The target is CesT, the Tir chaperone protein, from Chromobacterium. Its site brings together a stretch of strand, the loops nearby and some helical surface, presenting a mixture of hydrophobic side chains, acidic groups and exposed backbone. The binder is a nanobody, numbered sequentially along its chain, as is the target. Every structure and binding outcome here comes from computation rather than experiment.

Target sequence: MHDLTAFHHCAAELLRHLGFDAPQPAAGQEVVSLTVEQRFTLHLGAIDQDSWFMQADLGDALPSPSAALLERALRGNQIAARPWQPVAALDTEGRLGCWLRLPSHGVDLPMLAAALDALIAAAEDLLGQAEAALPR

Starting nanobody: QVQLQESGGGLVQAGGSLRLSCAASGSGLIFLTMGWYRQAPGKQRELVAHSNRNKIAIYADSVKGRFTISRDNAKNTVYLQMNSLKPEDTAVYYCNAKVEDRSGRISYYWGQGTQVTVSS

This is the structural model for those sequences.
Amino acid sequence: MHDLTAFHHCAAELLRHLGFDAPQPAAGQEVVSLTVEQRFTLHLGAIDQDSWFMQADLGDALPSPSAALLERALRGNQIAARPWQPVAALDTEGRLGCWLRLPSHGVDLPMLAAALDALIAAAEDLLGQAEAALPR
Amino acid sequence: QVQLQESGGGLVQAGGSLRLSCAASGSGLIFLTMGWYRQAPGKQRELVAHSNRNKIAIYADSVKGRFTISRDNAKNTVYLQMNSLKPEDTAVYYCNAKVEDRSGRISYYWGQGTQVTVSS
């Protein structure tokens, strides 16, 4: 990663959109992290100079996701007629999450905000499905 | 015009818990963020955690997993649940609010601070 200027600028714009001050990331900082309602962590990061990602990490909330939940997550990965469709996945440690890949160019604030909203909605849907499967 | 009323500080043993509260007064205002900073003797004031109106939060790395911020938008109140407290958490904790008025003007408000002391 040679130049993070565009990433830091867009991250700052997104943070200001969310109401935060525009923090100064460390010069080499490739990831910015947020927590949603004490339920999961969001990461916005640079992959390389052409690609960024947004990711929701549900591993703390769902440390042992059921096979039924994982099947529903895979069914949700079907192509849909939406501008942003997060992909549900397990990482190498078995932590459930979902993510989006974004181009680093041609991305403006409305696009970032829409992508973030889609990611949060996908993460909340997975959590809601897990909670509905348990006895109350 | 905005007053921040803090409560919940005190003395606790290491490993213990405390819950801080901060209620904000005012009408016709948008509380963009509400949260907590802390200042230990000889150190600069640092962010602990803050939350926007949609309950998205940013935490300092040193408190992640131990502290939880929550927010009641109807009461303009923010809470900080502090678990697994360490002597290094000893500081004065200040409530902070970033507020937008009807004209779009941004102002920052601070509470008076509440002492948190964690004994070993």
């Amino acid at each position: 990663m040679h130049d993070l200027t565009a990433f830091h600028h867009c991250a700052a714009e997104l943070l200001r959109h969310l109401g935060f001050d525009a923090p100064q990331p460390a010069a080499g900082q490739e990831v910015v992290s947020l927590t949603v309602e004490q339920r999961f962590t969001l990461h916005l990061g640079a992959i390389d100079q052409d690609s960024w990602f947004m990711q929701a990490d549900l591993g703390d909330a769902l440390p042992s996701p059921s096979a039924a939940l994982l099947e529903r997550a895979l069914r949700g990965n079907q192509i849909a007629a939406r501008p942003w469709q997060p992909v549900a996945a397990l990482d190498t440690e078995g932590r459930l999450g979902c993510w989006l890949r974004l181009p680093s160019h041609g991305v403006d604030l409305p696009m970032l905000a829409a992508a973030l909203d889609a990611l949060i909605a996908a993460a909340e849907d997975l959590l809601g499905q897990a909670e509905a499967a348990l006895p109350r | 015009q905005v007053q921040l009323q803090e409560s919940g500080g005190g003395l606790v043993q290491a490993g213990g818990s405390l819950r801080l509260s901060c209620a904000a007064s005012g009408s016709g205002l948008i509380f963009l963020t509400m949260g907590w900073y802390r200042q230990a003797p000889g150190k600069q004031r640092e962010l602990v955690a803050h939350s926007n109106r949609n309950k998205i939060a940013i935490y300092a790395d040193s408190v992640k997993g131990r502290f939880t911020i929550s927010r009641d938008n109807a009461k303009n109140t923010v809470y900080l649940q502090m678990n697994s407290l360490k002597p290094e958490d000893t500081a004065v904790y200040y409530c902070n609010a970033k507020v937008e008025d009807r004209s779009g003007r941004i102002s920052y408000y601070w509470g008076q601070g509440t002492q948190v002391t964690v004994s070993s």

In the starting complex, the binder's CDR2 runs alongside the target strand, with backbone hydrogen bonds from Lys55 to target Glu37 and from Ala57 to target Thr35. Binder residues Thr33, His50, Asn52 and Ile58 gather around target Phe20, while Lys98 and Tyr108 of CDR3 meet target Asp21. Each variant is built on, and compared with, the best design so far, called the parent sequence. All mutations are in the binder.

Predicted engagement of the target intensifies with the Thr33Val variant. In CDR1, threonine lies against target Phe20; valine keeps that contact and adds target Gly19. The two side chains are nearly the same shape, so the gain probably comes from presenting a methyl group instead of a hydroxyl to a nonpolar surface. Val33 is carried forward.

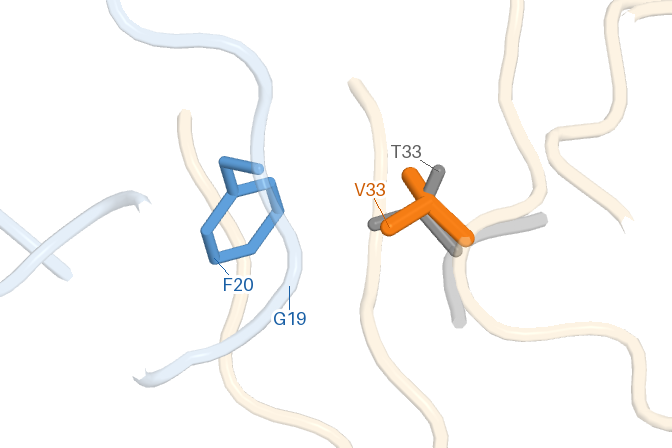
Thr33Val beside target Gly19 and Phe20, with the old side chain in gray, the new one in orange and target residues in blue. Dashes in these pictures mark polar contacts in a single prediction; the discussion ignores those that don't recur across predictions.

The binder bearing Asn54Arg/Val99Thr is predicted to engage the target more tightly than the parent sequence does. Asn54 in CDR2 only grazes target Glu37, whereas the longer, positively charged arginine forms a salt bridge with Asp117 on a target helix. Position 99 in CDR3 makes no lasting contact in either form. The bridge is thus the likelier cause, though the mutations are not tested separately. Both are kept.

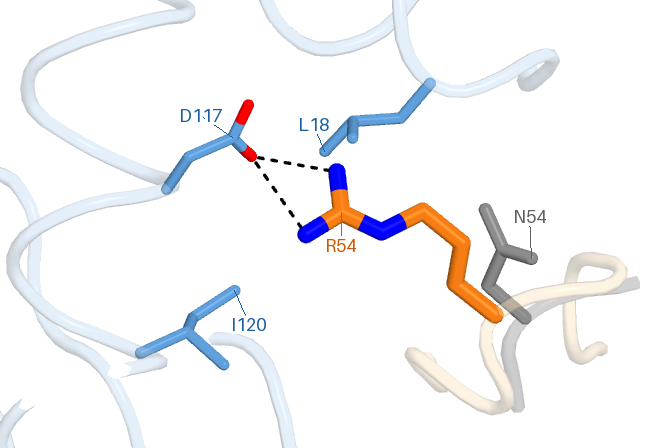
Asn54Arg with target Leu18, Asp117 and Ile120.

For Arg54Tyr/Ile56Ala, the computed outcome is strongly negative for binding. Tyrosine gives up the bridge to target Asp117 and finds no other partner. Nearby in CDR2, Ile56 rests on target Leu34, but the small alanine merely brushes target Phe20, Thr35 and Val36. Framework residues Thr68 and Ile69 also lose hold of target Gln38. Lost charge pairing and lost packing may both contribute, and the parent sequence stands.

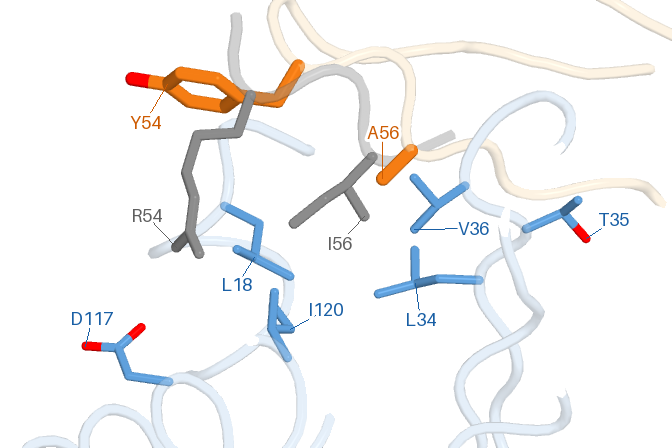
Arg54Tyr/Ile56Ala among target Leu34, Thr35, Val36 and Asp117.

Introducing Ser107Gly leaves the predicted affinity about the same. Neither residue at this CDR3 position stays in contact with the target, which suggests that the serine side chain has little part in recognition. The mutation is not retained.

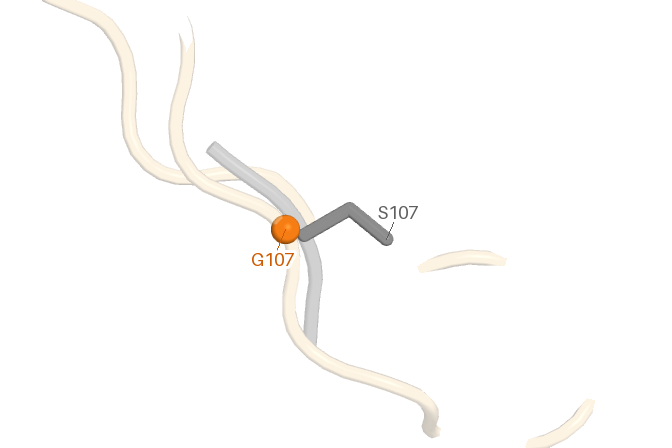
Ser107Gly, with no target residue near enough to draw.

Modelled engagement wanes sharply with the Ala57Lys/Lys98Gly variant, which cannot be placed reliably on the target. In the parent sequence, Ala57 pairs with the backbone of target Thr35, and Lys98 both hydrogen bonds to the backbone of target Gly19 and forms a salt bridge with target Asp21. Glycine cannot supply those side-chain interactions, and a long lysine at 57 might disturb the strand pairing. Neither mutation is kept.

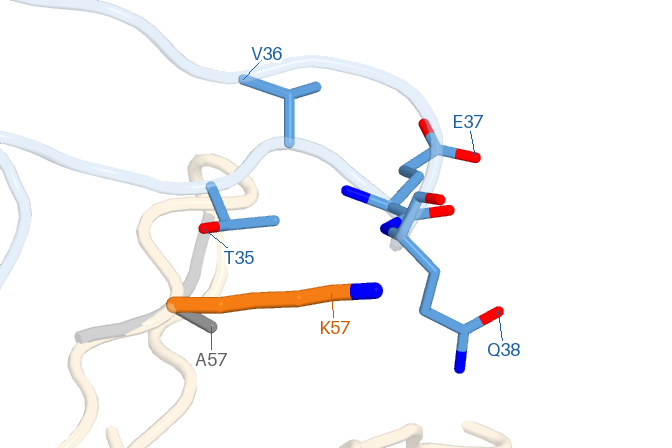
Ala57Lys, laid onto the earlier design's pose, near target Thr35, Val36, Glu37 and Gln38.

With Leu29Phe/Arg53Glu, the binder is expected to hold the target more tightly than the parent sequence does. Neither position 29 in CDR1 nor position 53 in CDR2 makes sustained contact before or after, so their own contacts do not explain the gain. Elsewhere, framework Ser70 now touches target Glu37 and Arg71 makes a backbone hydrogen bond to it, while the bond from binder Ile69 to target Gln38 disappears. A small shift in how the binder sits is one possible reading. Both mutations join the parent sequence.

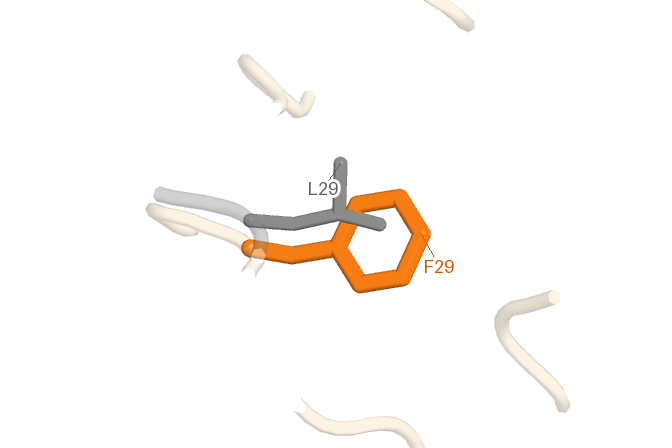
Leu29Phe, with no target residue within drawing range.

The computed effect of Arg54Tyr/Ile56Leu on binding is large and unfavorable. Tyrosine again forfeits the salt bridge to target Asp117. Leucine remains hydrophobic but branches differently from isoleucine, and it meets target Leu18 and Val36 in place of Leu34. The missing bridge is common to both Tyr54 variants, although each also alters position 56, so the cause remains uncertain. The variant is set aside.

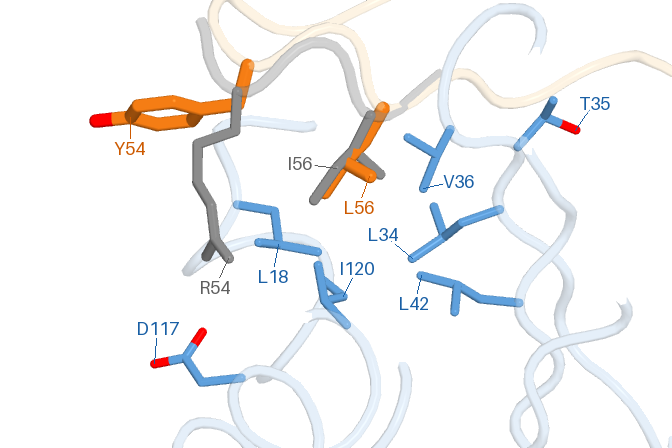
Arg54Tyr/Ile56Leu with target Leu18, Leu34, Val36 and Asp117.

Introducing Asn52Tyr/Ile58Leu greatly decreases the predicted affinity, and no dependable model of the complex emerges. In the parent sequence, both CDR2 residues touch target Phe20; Asn52 also hydrogen bonds to the backbone of target Leu18, and Ile58 reaches target Leu34. A bulky tyrosine is unlikely to reproduce the short amide's bond, and leucine may fit the hydrophobic surface less well. Asn52 and Ile58 stay.

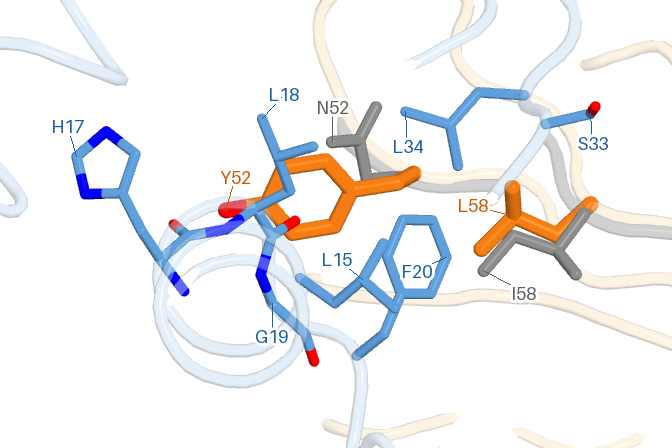
Asn52Tyr/Ile58Leu, overlaid on the earlier design's pose, with target Leu18, Phe20 and Leu34.

Predicted engagement by the Met34Leu/Ser107Gly variant persists essentially unchanged. These positions, in CDR1 and CDR3 respectively, have no stable contact with the target in either form. Binder Ile56 picks up a contact with target Leu18, without evident benefit. The parent sequence is retained.

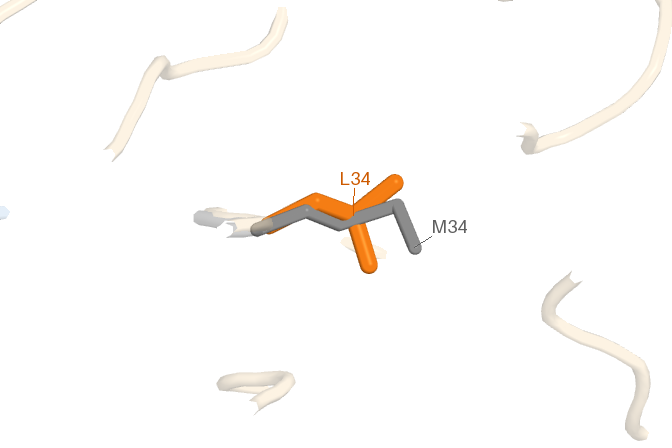
Met34Leu, with no target residue close enough to show.

The binder bearing Lys98Ser is modelled to engage the target far less tightly than the parent sequence does. Short and uncharged, serine makes neither the hydrogen bond to target Gly19 nor the salt bridge to target Asp21. Binder Tyr108 loses its own hydrogen bond and packing with Asp21 as well. This single mutation isolates the importance of Lys98, which seems to steady a small polar network around the acidic loop. The lysine stays.

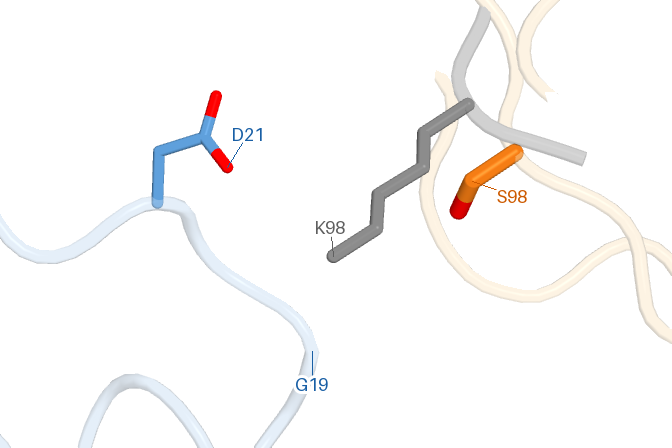
Lys98Ser facing target Gly19 and Asp21.

Against the parent sequence, Ile56Arg/Tyr108Asn is computed to be much worse for binding, and its placement on the target is uncertain. Arginine would bring a charge to the spot where Ile56 meets target Leu34. Asparagine is probably too short to replace the tyrosine's hydrogen bond and packing with target Asp21. Either could account for the loss, and neither is adopted.

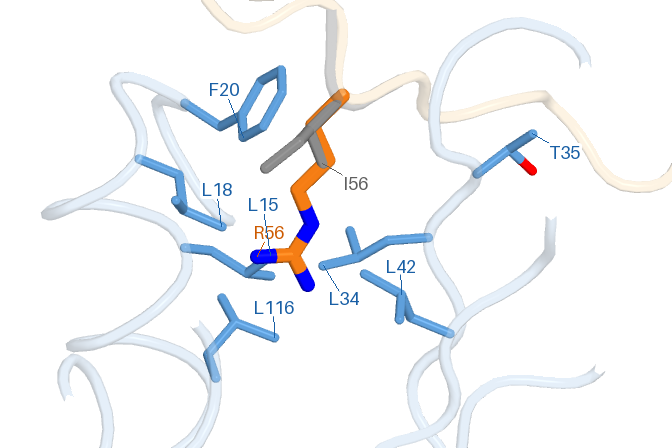
Ile56Arg, laid onto the earlier design's pose, among target Leu18, Phe20 and Leu34.

Introducing Arg54Gly/Tyr59His decreases the expected affinity. Glycine removes the bridge to target Asp117, and at position 59 of CDR2 the smaller histidine only skims target Thr35, on which tyrosine rests. This is another replacement of Arg54 that accompanies a decline, which supports a role for the charge pair without isolating it. The parent sequence is unchanged.

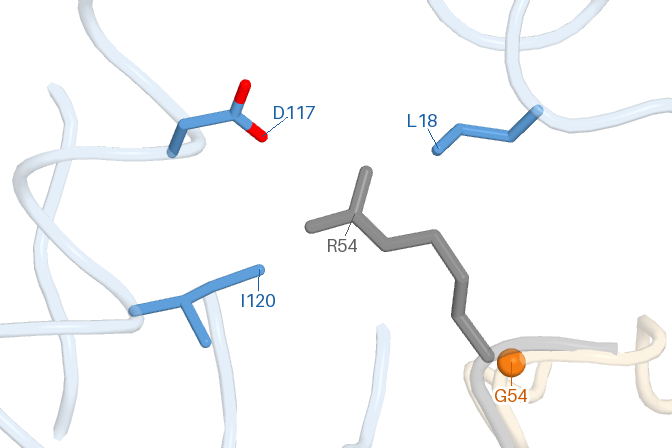
Arg54Gly opposite target Leu18, Asp117 and Ile120.

Predicted engagement falls steeply with the Ser51Thr/Asn52Glu variant. Position 51 in CDR2 has only marginal contact with target Phe20 either way. Glu52 still lies against that ring but lacks the hydrogen bond to the backbone of target Leu18. A plausible reason is that asparagine can donate a hydrogen bond to a carbonyl, whereas a carboxylate cannot. Binder Arg71 also loses its bond to target Glu37, and a new contact from Ile56 to target Leu18 does not compensate. The variant is dropped.

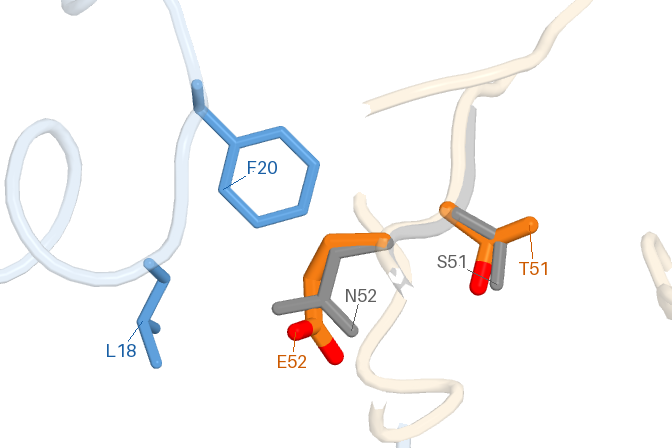
Ser51Thr/Asn52Glu next to target Leu18 and Phe20.

The binder bearing Ile56Asp is predicted to hold the target much more weakly than the parent sequence does, with no trustworthy bound arrangement. Here position 56 changes alone. Aspartate would put a charge against target Leu34 and its nonpolar neighbors, and the cost of stripping water from that charge probably adds to the loss of packing. Ile56 is retained.

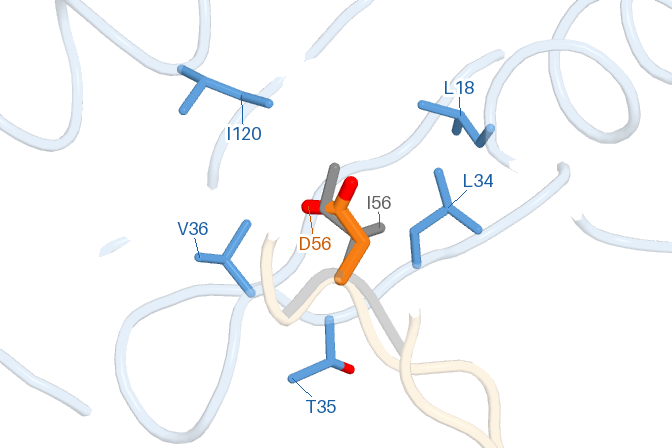
Ile56Asp, overlaid on the earlier design's pose, near target Leu18, Leu34, Val36 and Ile120.

For Ser51Gly/Tyr108Val, the computed outcome is heavily negative for binding. Glycine, like serine, scarcely reaches target Phe20, though it may loosen CDR2. Valine has neither the length nor the hydroxyl of tyrosine and loses contact with target Asp21, while binder Ser70 parts from target Glu37. The loss at Asp21 is the more direct explanation, but the pair does not prove it. Neither mutation goes forward.

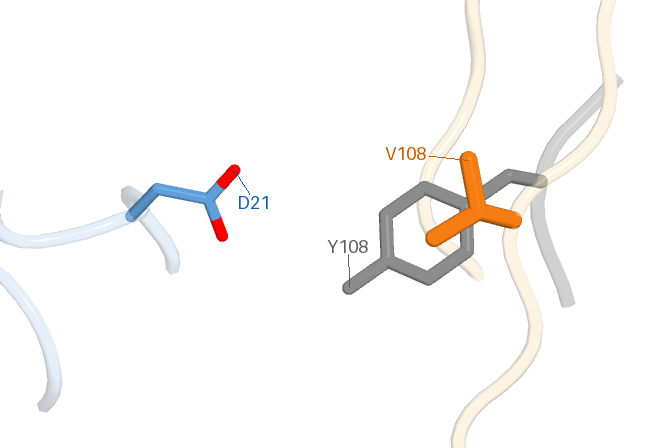
Tyr108Val with target Asp21.

Introducing Ile56Val/Lys98His sharply lowers the predicted affinity and leaves the binding geometry unresolved. Valine offers target Leu34 one carbon fewer than isoleucine does. Histidine, shorter than lysine and mostly neutral, is a poor partner for target Asp21. The Lys98Ser result suggests that losing the lysine could be enough, so the effect of valine alone is unknown. The parent sequence stands.

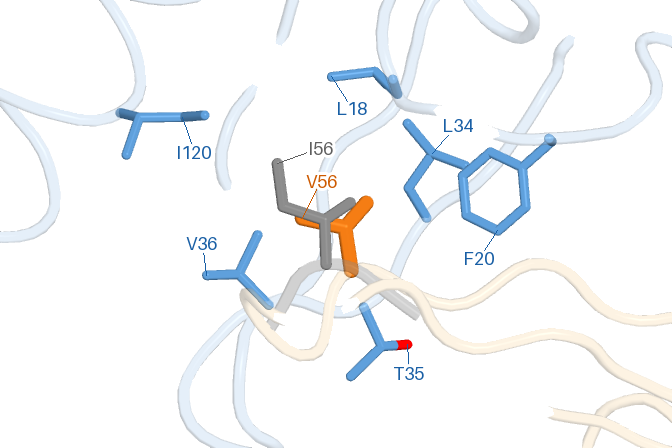
Ile56Val among target Leu18, Phe20, Leu34 and Val36.

The best design overall is Leu29Phe/Thr33Val/Arg53Glu/Asn54Arg/Val99Thr. It is predicted to bind far better than the starting nanobody, and its interface is modelled with confidence.

Final sequence: QVQLQESGGGLVQAGGSLRLSCAASGSGFIFLVMGWYRQAPGKQRELVAHSNERKIAIYADSVKGRFTISRDNAKNTVYLQMNSLKPEDTAVYYCNAKTEDRSGRISYYWGQGTQVTVSS

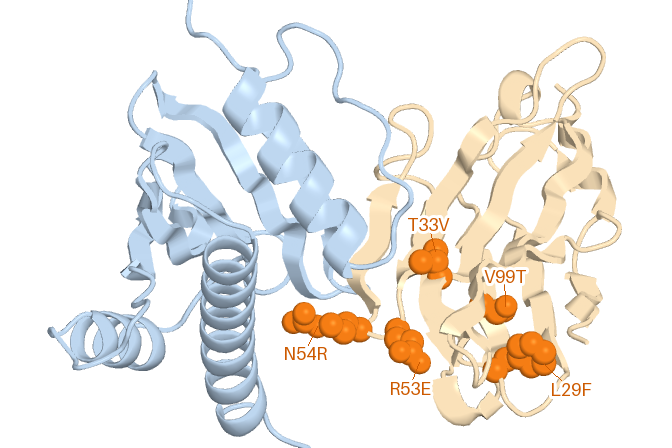
The whole final complex, with the target in pale blue, the binder in pale orange and side chains that differ from the start as orange spheres.

The predictions favor a binder whose CDR2 backbone pairs with target Thr35 and Glu37 through positions 57 and 55, supported by Tyr59 and by framework Thr68, Ser70 and Arg71. Beside this pairing, target Phe20 and Leu34 call for close, largely nonpolar packing, supplied by binder Val33, His50, Ile56 and Ile58. The polar groups call for matched partners: a compact hydrogen bond donor, Asn52, for the backbone of target Leu18; a long cation, Arg54, for target Asp117; and Lys98 together with Tyr108 for target Asp21.

The evidence is cleanest for valine over threonine at binder position 33, isoleucine over aspartate at 56 and lysine over serine at 98; the other preferences are inferred from contacts and paired mutations. The predictions disfavor a charge at 56, a bulky or acidic residue at 52, a small residue at 108 and the loss of positive charge at 54 or 98, while the substitutions tried at binder positions 34 and 107 make little difference.